Researcher: A tryptophan sits on a strand at this site, among other aromatic and aliphatic side chains. The target is a GTP-binding protein from a Candidatus Lokiarchaeota archaeon, with this sequence: MNIVGKKKYFFKVLVAGPPGAGKTSLLRRYIKDKFDESTIMTIGVDFFLKNLEINENLNCSLQLWDFGGQKQFEKLHETYVEGASGALILIDLTRVPSMEVVDKWMNIVRLEKHDLPVILLGSKSDLKDLIIVDEEFMRKVMDKYSINHYLKTSAKTGINVDKSFEVIAKEILQSKNLM

The starting minibinder is: MSEEEIILEKLIELLKRLLKVINRLRKQPEPDEEVNEEIKEIASLLSEGFNDPNVDPEEIEEKLEEVEKKV

Predicted structure:
Amino acid sequence: MNIVGKKKYFFKVLVAGPPGAGKTSLLRRYIKDKFDESTIMTIGVDFFLKNLEINENLNCSLQLWDFGGQKQFEKLHETYVEGASGALILIDLTRVPSMEVVDKWMNIVRLEKHDLPVILLGSKSDLKDLIIVDEEFMRKVMDKYSINHYLKTSAKTGINVDKSFEVIAKEILQSKNLM
Amino acid sequence: MSEEEIILEKLIELLKRLLKVINRLRKQPEPDEEVNEEIKEIASLLSEGFNDPNVDPEEIEEKLEEVEKKV
Repeated sequence: MNIVGKKKYFFKVLVAGPPGAGKTSLLRRYIKDKFDESTIMTIGVDFFLKNLEINENLNCSLQLWDFGGQKQFEKLHETYVEGASGALILIDLTRVPSMEVVDKWMNIVRLEKHDLPVILLGSKSDLKDLIIVDEEFMRKVMDKYSINHYLKTSAKTGINVDKSFEVIAKEILQSKNLM
Repeated sequence: MSEEEIILEKLIELLKRLLKVINRLRKQPEPDEEVNEEIKEIASLLSEGFNDPNVDPEEIEEKLEEVEKKV
């Protein structure tokens, strides 16, 4: 019964990447409230709900799923990705990159939908003296998987944290012809 | 199959069912706070069981069944 007013969409967004890439830190920085006290969900998934205003007429509610990545839960990957609208893939800029690791996570997040919207995040960008992942590697990932956006993030400084979720929400809306 | 392996296999099944409840609940625009707290309790019990499989999976299943009726 919404005659006139803001449109609101609900999107499930996966947050994926190898252990230690900073997924939990990114989510904690983004959420900033008691709802992110989901430490009891470390058995394969943490989930958070965050409202996001896209413009004065359009809101999104993001259900964020943080993959634990533990092998004992690999048989649950199909359930984790079910109904996902998009994904963030984190790569730790301070560790040696591996296309094999990227391939693994891309195969998981796109298990249900081959063209699932994905954006690529280079994490820990504040540790400038320790950055060893170069732009050519990131470009190769983007070309291989048709990824349109790459952002360097820092949960410590907050750089591009909010922006990452704005971008994936907009990519999802565009992929569904809703904006 | 050992008793521990049987318990762990059941706990994985229960976790899969819990994830399906969460998927259904989060599609709703106004999530129920009481249901959210029940889900957190079930998740906590599953976490304990994965760390120490001396838990009773039937007790966890009963709690999960009550939440499944509400979603």

Modeller: All structures and shifts in binding here come from computation, and no experiment confirms them. The starting design has no reliable placement on the target.

Researcher: What if the binder's first helix takes Lys16 to Glu and Asn23 to Phe?

Modeller: Predicted binding is about the same. A charge reversal and a new aromatic ring still leave the placement uncertain, so there are no contacts to interpret. The start stays.

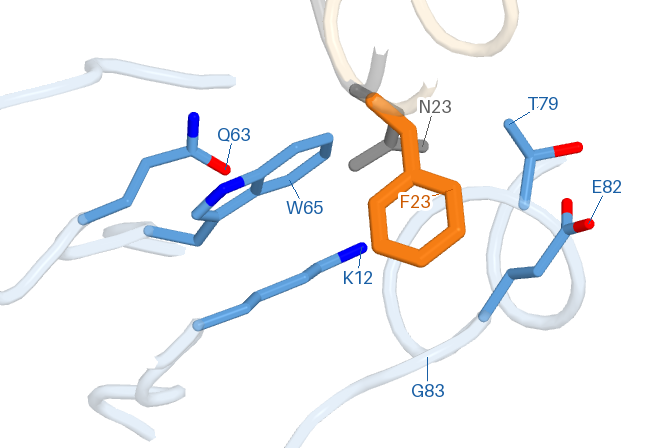
Asn23 to Phe near target Lys12, Gln63 and Trp65, with the old side chain gray, the new one orange and target residues blue. In every panel, a dashed line is a polar contact in that particular model; the text follows the consensus of the predictions, so the two can differ.

Researcher: And Lys27 to Asn in the first helix, with Lys40 to Arg in the second?

Modeller: Again, the prediction hardly moves. Removing one positive charge and reshaping another yields no dependable pose, and neither edit is kept.

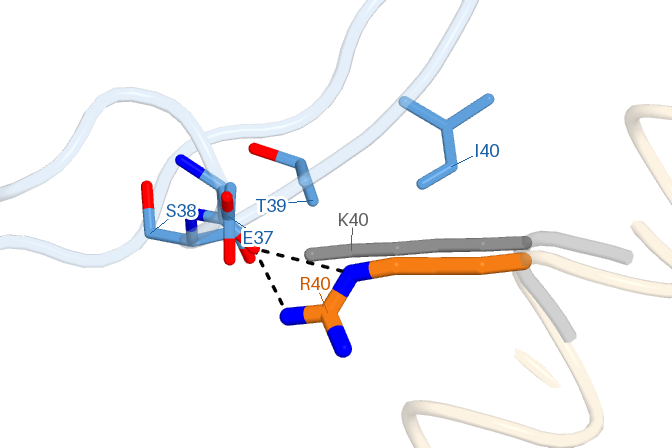
Lys40 to Arg, with target Glu37, Ser38, Thr39 and Ile40.

Researcher: How about Ile12 to Leu and Arg26 to Gly, both in the first helix?

Modeller: This mutant is predicted to bind more tightly and becomes the best design so far. A pose emerges, with Leu12 against target Phe73 and Gly26 grazing target Phe10 and Gln63. Leucine suits helices, and losing the long arginine may allow a closer approach, but their contributions cannot be separated.

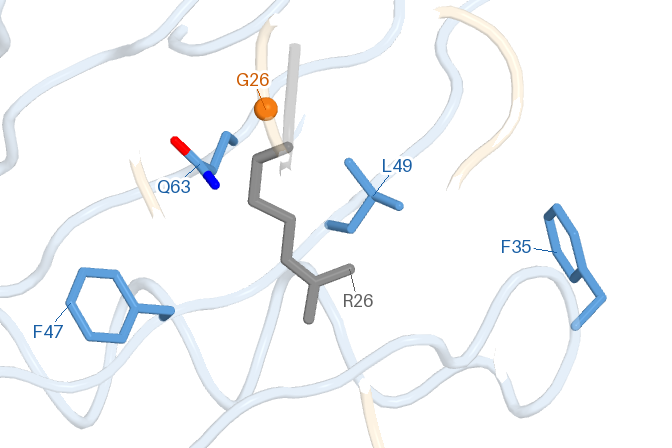
Arg26 to Gly, with target Phe47, Leu49 and Gln63.

Researcher: What do Asn36 to Ser and Phe50 to Asn do in the second helix?

Modeller: The mutant is predicted to bind more weakly, and its pose becomes uncertain. Asn36 only brushes target Ser38, whereas Phe50 rests against target Phe73. Replacing that ring with a small polar amide is the likelier cost. Both edits are dropped.

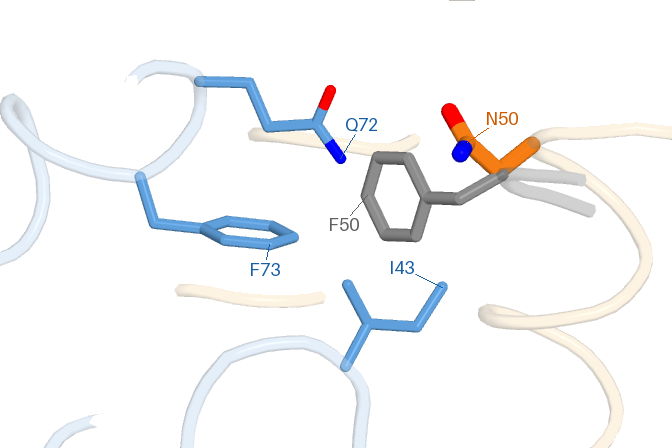
Phe50 to Asn, with target Ile43, Gln72 and Phe73.

Researcher: Suppose Lys16 to Glu, Asn23 to Phe and Lys40 to Arg now go in together.

Modeller: That mutant is predicted to bind far more tightly, so all three carry forward. Glu16 retains lysine's contact with target Thr79, adds a hydrogen bond to it and reaches target Leu76. Asn23's hydrogen bond to target Lys12 and contact with Trp65 give way to a ring lying against target Phe10, Lys12 and Gly83. Arg40 still touches target Thr39, but loses the backbone hydrogen bond there and the contact with target Ile40. These edits made no evident difference earlier, so their benefit may depend on a binder that already settles into place.

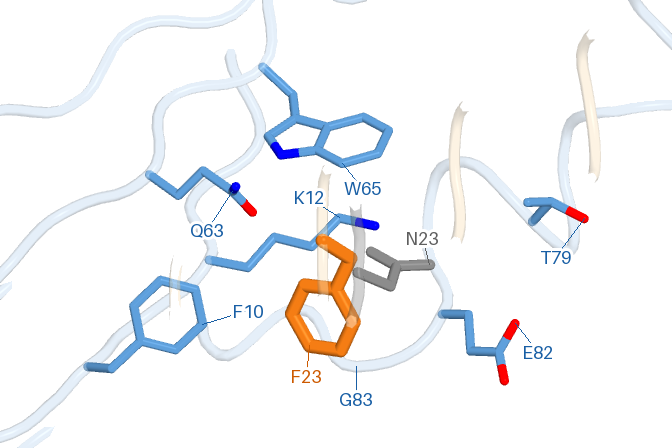
Asn23 to Phe, with target Phe10, Lys12, Trp65 and Gly83.

Researcher: What about Leu12 to Phe with Phe23 to Met?

Modeller: It is predicted to bind much more weakly than the best design so far. Phe12 keeps target Phe73 and adds Gln72 and Lys75, but Met23 holds only target Lys12. Binder residues 16, 20 and 22 also lose contacts, suggesting that the helix sits less well.

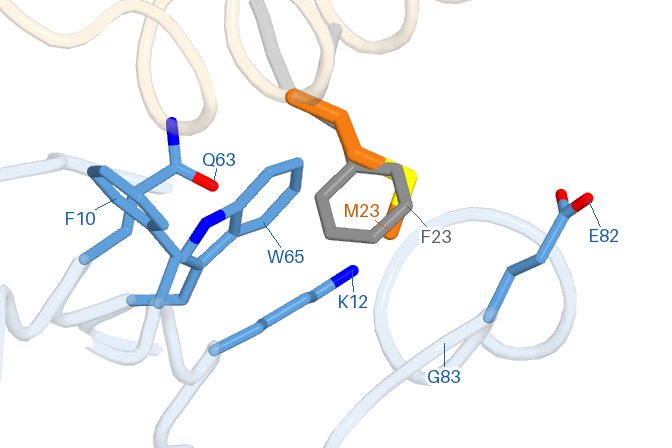
Phe23 to Met, with target Phe10, Lys12 and Gly83.

Researcher: And Phe23 to Met with its neighbor, Ile22 to Thr?

Modeller: This too is predicted to bind far more weakly. Here Met23 keeps the ring's partners, though a flexible chain may cover them less well. The smaller, more polar Thr22 retains target Phe47 and a backbone hydrogen bond to Gln63, but gives up Met41. Binder Phe50 also leaves target Ile43.

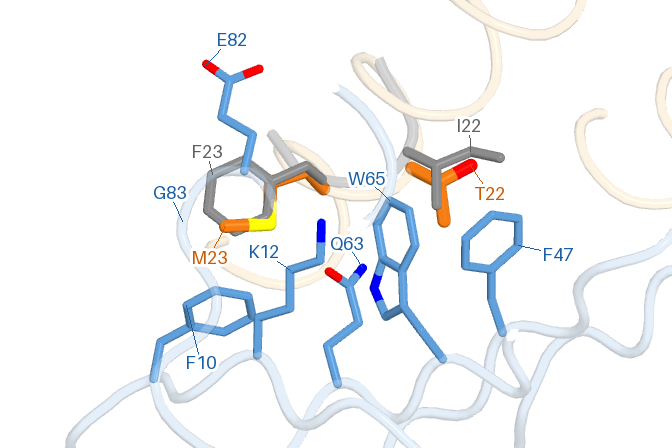
Phe23 to Met and Ile22 to Thr, with target Phe10, Lys12 and Phe47.

Researcher: In the second helix, what follows from Ile39 to Lys and Ser47 to Ile?

Modeller: The mutant is expected to bind much more weakly, with no trustworthy pose. Ile39 lightly meets target Met41, and Ser47 sits against target Ile43. A charge near the methionine or a branched side chain in serine's small space could each be disruptive.

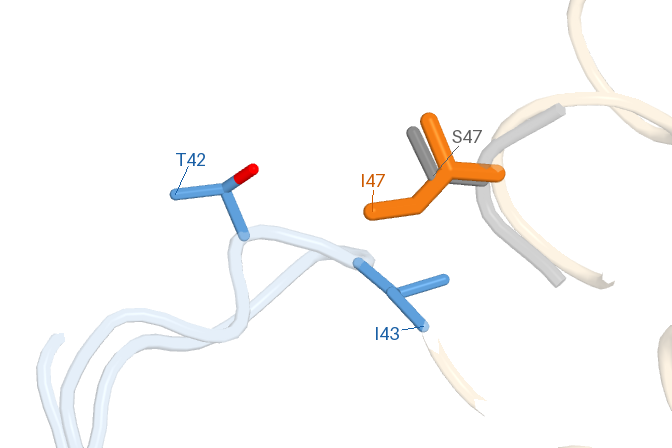
Ser47 to Ile, with target Thr42 and Ile43.

Researcher: How does Phe23 to Leu fare with Ala43 to Ile, in the second helix?

Modeller: It is predicted to bind far more weakly. Leu23 keeps target Lys12 and finds Glu82, but loses Phe10 and Gly83. The new isoleucine adds target Ile43 to alanine's contact with Met41, while binder Ile22 loses Met41. Leucine may be a poor substitute for a flat ring, or the added bulk may shift the helices.

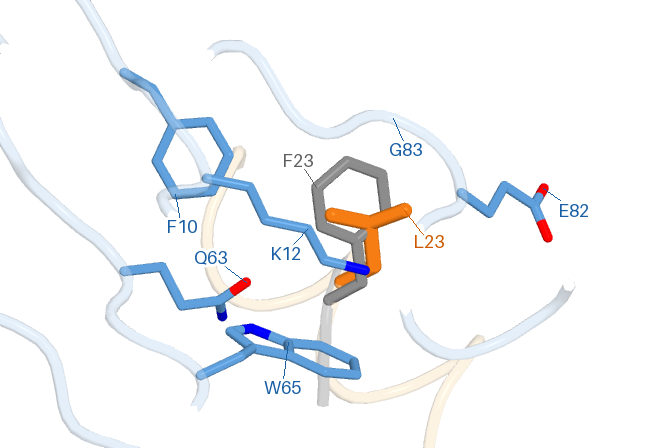
Phe23 to Leu, with target Phe10, Lys12, Glu82 and Gly83.

Researcher: What of Leu15 to Trp in the first helix, with Ala43 to Val?

Modeller: The models have it binding more weakly. Trp15 keeps target Phe73 and Leu76 but loses target Ile43, and Val43 moves from target Met41 to Thr42. Binder Ile22 and Leu46 lose hydrophobic contacts too, so larger side chains may crowd this region. The best design so far stands.

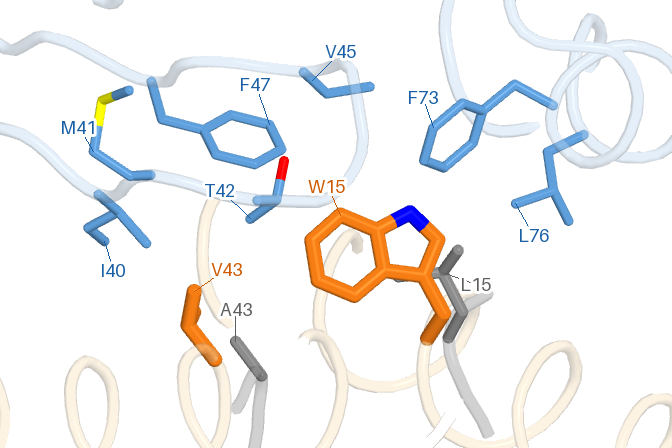
Leu15 to Trp and Ala43 to Val, with target Met41, Thr42, Phe73 and Leu76.

Researcher: And Pro31 to Lys, in the connecting loop, with Phe50 to Tyr?

Modeller: Predicted binding is essentially unchanged, and neither is kept. Neither residue at position 31 contacts the target consistently. Tyr50 lies against target Ile43 and Phe73 as phenylalanine does, suggesting that the ring tolerates a hydroxyl, although some contacts shift elsewhere.

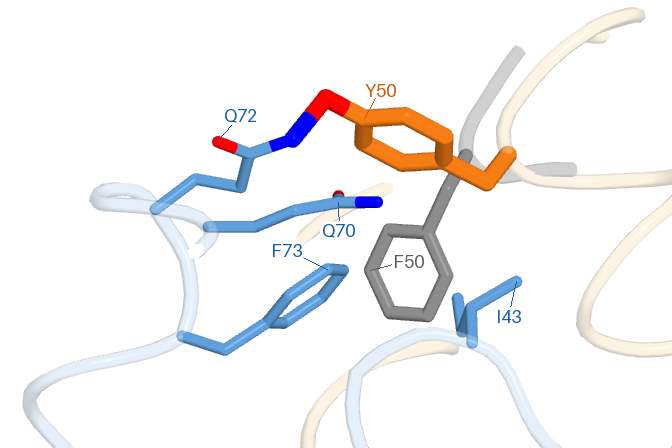
Phe50 to Tyr, with target Ile43, Gln72 and Phe73.

Researcher: What happens with Glu16 to Ile and Ile22 to Leu?

Modeller: This pair is predicted to make the design bind more weakly. Ile16 keeps target Leu76, but loses Thr79 and has no side-chain group for hydrogen bonding. Leu22 keeps target Phe47, trades Met41 for target Ile40 and loses the backbone bond to Gln63. The missing polar anchors may explain the decline.

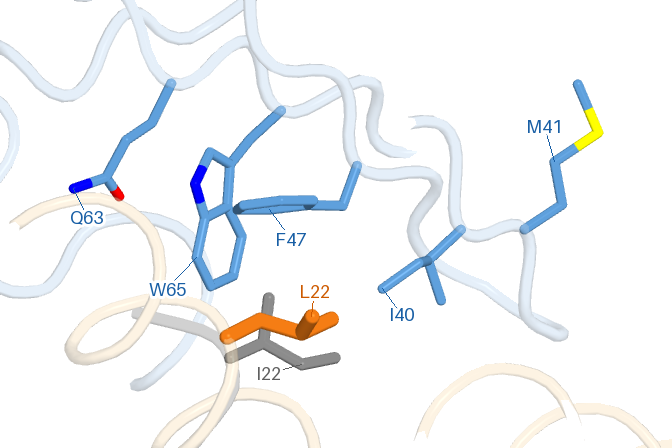
Ile22 to Leu, with target Ile40, Met41, Phe47 and Gln63.

Researcher: Consider Glu16 to Leu, Phe23 to Met and, in the second helix, Glu33 to Lys.

Modeller: The mutant is predicted to bind far more weakly and cannot be placed reliably. Lys33 should relieve Glu33's repulsion with target Glu37, but any benefit seems outweighed by removing both the hydrogen bond to target Thr79 and the ring at position 23.

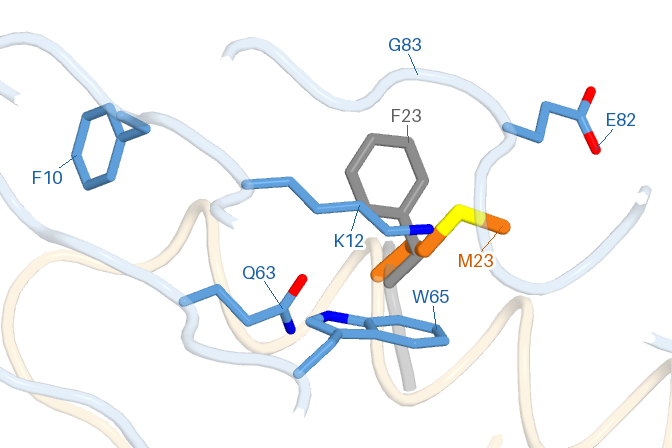
Phe23 to Met, with target Phe10, Lys12 and Trp65.

Researcher: Along the first helix, what about Glu9 to Arg, Leu19 to Ala and Lys27 to His?

Modeller: It is expected to bind much more weakly, again without a clear pose. Glu9 forms a salt bridge with target Lys75, which arginine would repel. Leu19 lies against target Trp65, Thr79 and Tyr80, where alanine would probably leave a gap. Lys27's contact with target Phe10 is also at stake, so no single edit takes the blame.

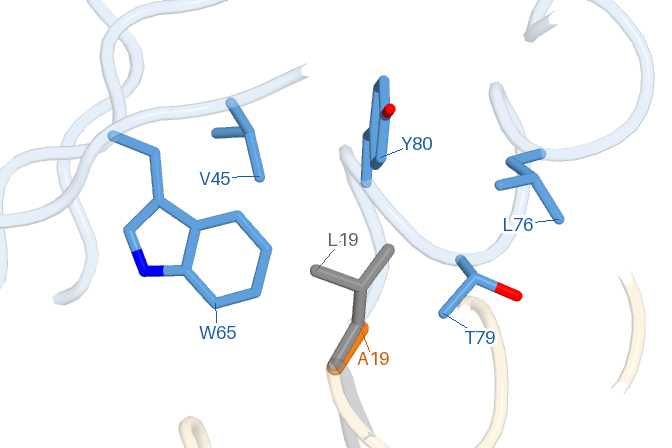
Leu19 to Ala, overlaid on the earlier design's pose, with target Trp65, Thr79 and Tyr80.

Researcher: And Asn36 to Met, with Arg40 back to Lys?

Modeller: That mutant is predicted to bind far more weakly. Met36 reaches target Thr39, where asparagine has no consistent partner, while Lys40 moves from Thr39 to Met41. Binder Leu46 and Phe50 both leave target Ile43, although Ala43 gains it. The second helix may be seated less favorably.

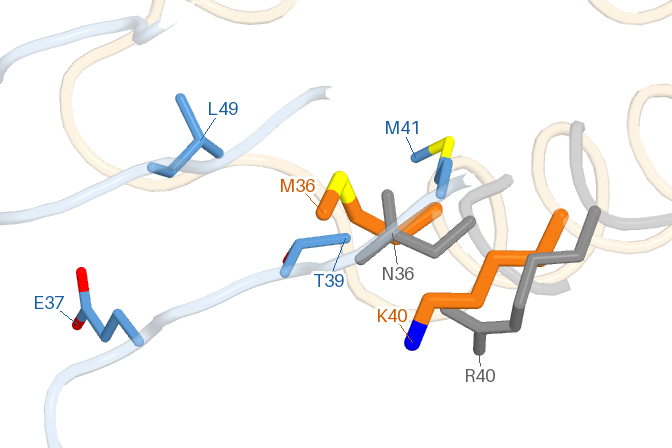
Arg40 to Lys and Asn36 to Met, with target Glu37, Thr39 and Met41.

Researcher: What do Gly26 to Tyr and Lys27 to Phe bring?

Modeller: They give a mutant predicted to bind more weakly. Where glycine makes only glancing contact, Tyr26 meets target Phe47, Leu49 and Gln63, with a backbone hydrogen bond to the last. Phe27 keeps target Phe10 and adds Gln63. Binder Phe23 shifts from Phe10 toward Trp65, and Ile22 loses its Gln63 bond while Phe23 gains one. These contacts do not clearly explain the decline.

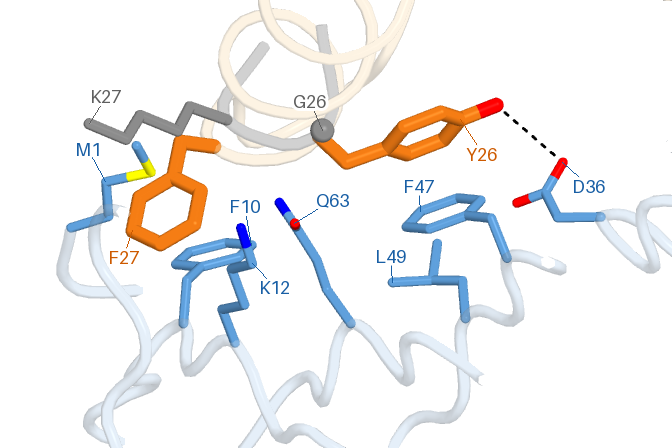
Gly26 to Tyr and Lys27 to Phe, with target Phe10, Phe47, Leu49 and Gln63.

Researcher: How about pairing Lys27 to Asn with Asn36 to Met?

Modeller: This mutant is predicted to bind far more tightly and becomes the best design so far. Asn27 exchanges lysine's contact with target Phe10 for a hydrogen bond to Gln63. Met36 settles against target Ser38, Ile40 and Leu49, a largely nonpolar patch that suits its flexible chain. Binder Ile22 leaves target Met41 for Ile40 and Trp65. Met36 fares badly alongside Lys40, so its value probably depends on Arg40, Asn27 or both.

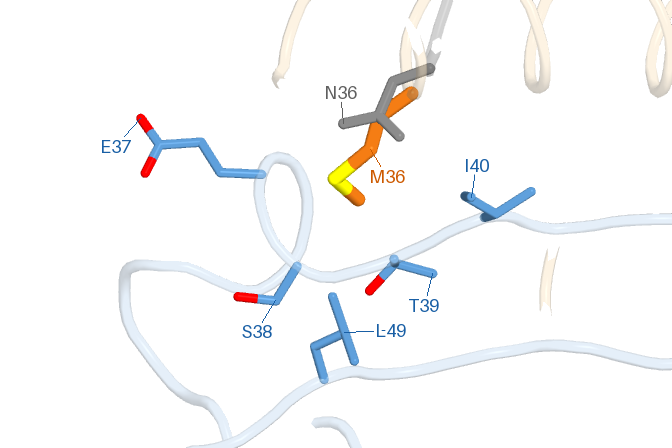
Asn36 to Met, with target Ser38, Ile40 and Leu49.

Researcher: What about Phe23 to Asp, with Asn27 back to Lys?

Modeller: The mutant is predicted to bind much more weakly, and its placement is uncertain. Phe23 now covers target Lys12, Gln63, Trp65 and Gly83, which a short, charged aspartate is unlikely to do, even with a lysine nearby. Asn27's hydrogen bond to Gln63 goes as well.

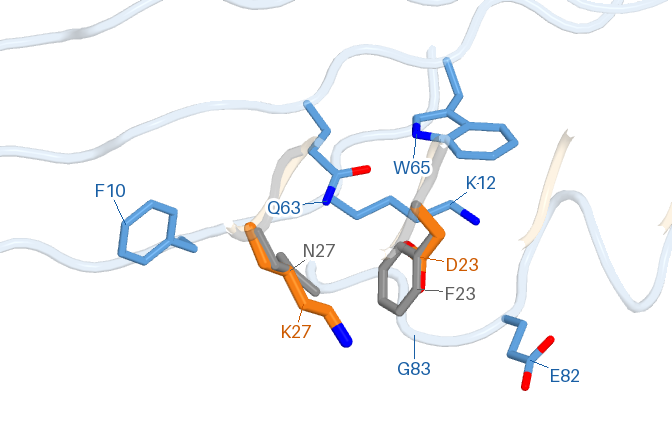
Phe23 to Asp and Asn27 to Lys, overlaid on the earlier design's pose, with target Lys12, Gln63 and Trp65.

Researcher: Which design comes out best overall?

Modeller: The one carrying Leu12, Glu16, Phe23, Gly26, Asn27, Met36 and Arg40. It has a confidently modelled interface and is predicted to bind far more tightly than the start. Its sequence is: MSEEEIILEKLLELLERLLKVIFRLGNQPEPDEEVMEEIREIASLLSEGFNDPNVDPEEIEEKLEEVEKKV

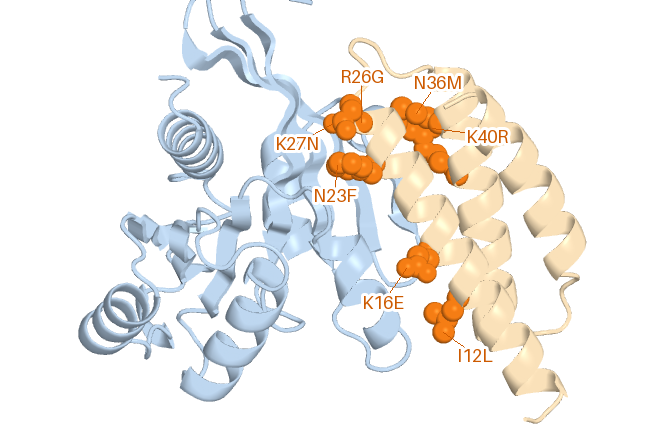
The final complex, with the target pale blue, the binder pale orange and side chains that differ from the start as orange spheres.

Researcher: So what does this target want from a binder?

Modeller: The predictions favor a hydrophobic helix face with well-placed polar partners, though the edits come in groups and individual roles are inferred. On the first helix, they favor leucines at 12 and 15 against target Phe73, and Leu19, Ile22 and Phe23 around target Trp65. Glu16 and Asn27 supply hydrogen bonds to target Thr79 and Gln63, and Glu9 complements target Lys75.

On the second helix, they favor Met36 against target Ile40 and Leu49, Arg40 bonding to the target backbone at Asp36, Glu37 and Thr39, and an aromatic ring at 50 against target Ile43 and Phe73.

Mutants predicted to bind more weakly suggest avoiding a nonaromatic residue at 23, a purely hydrophobic one at 16, a shortened one at 19, and extra bulk at 12, 15, 26, 43 or 47.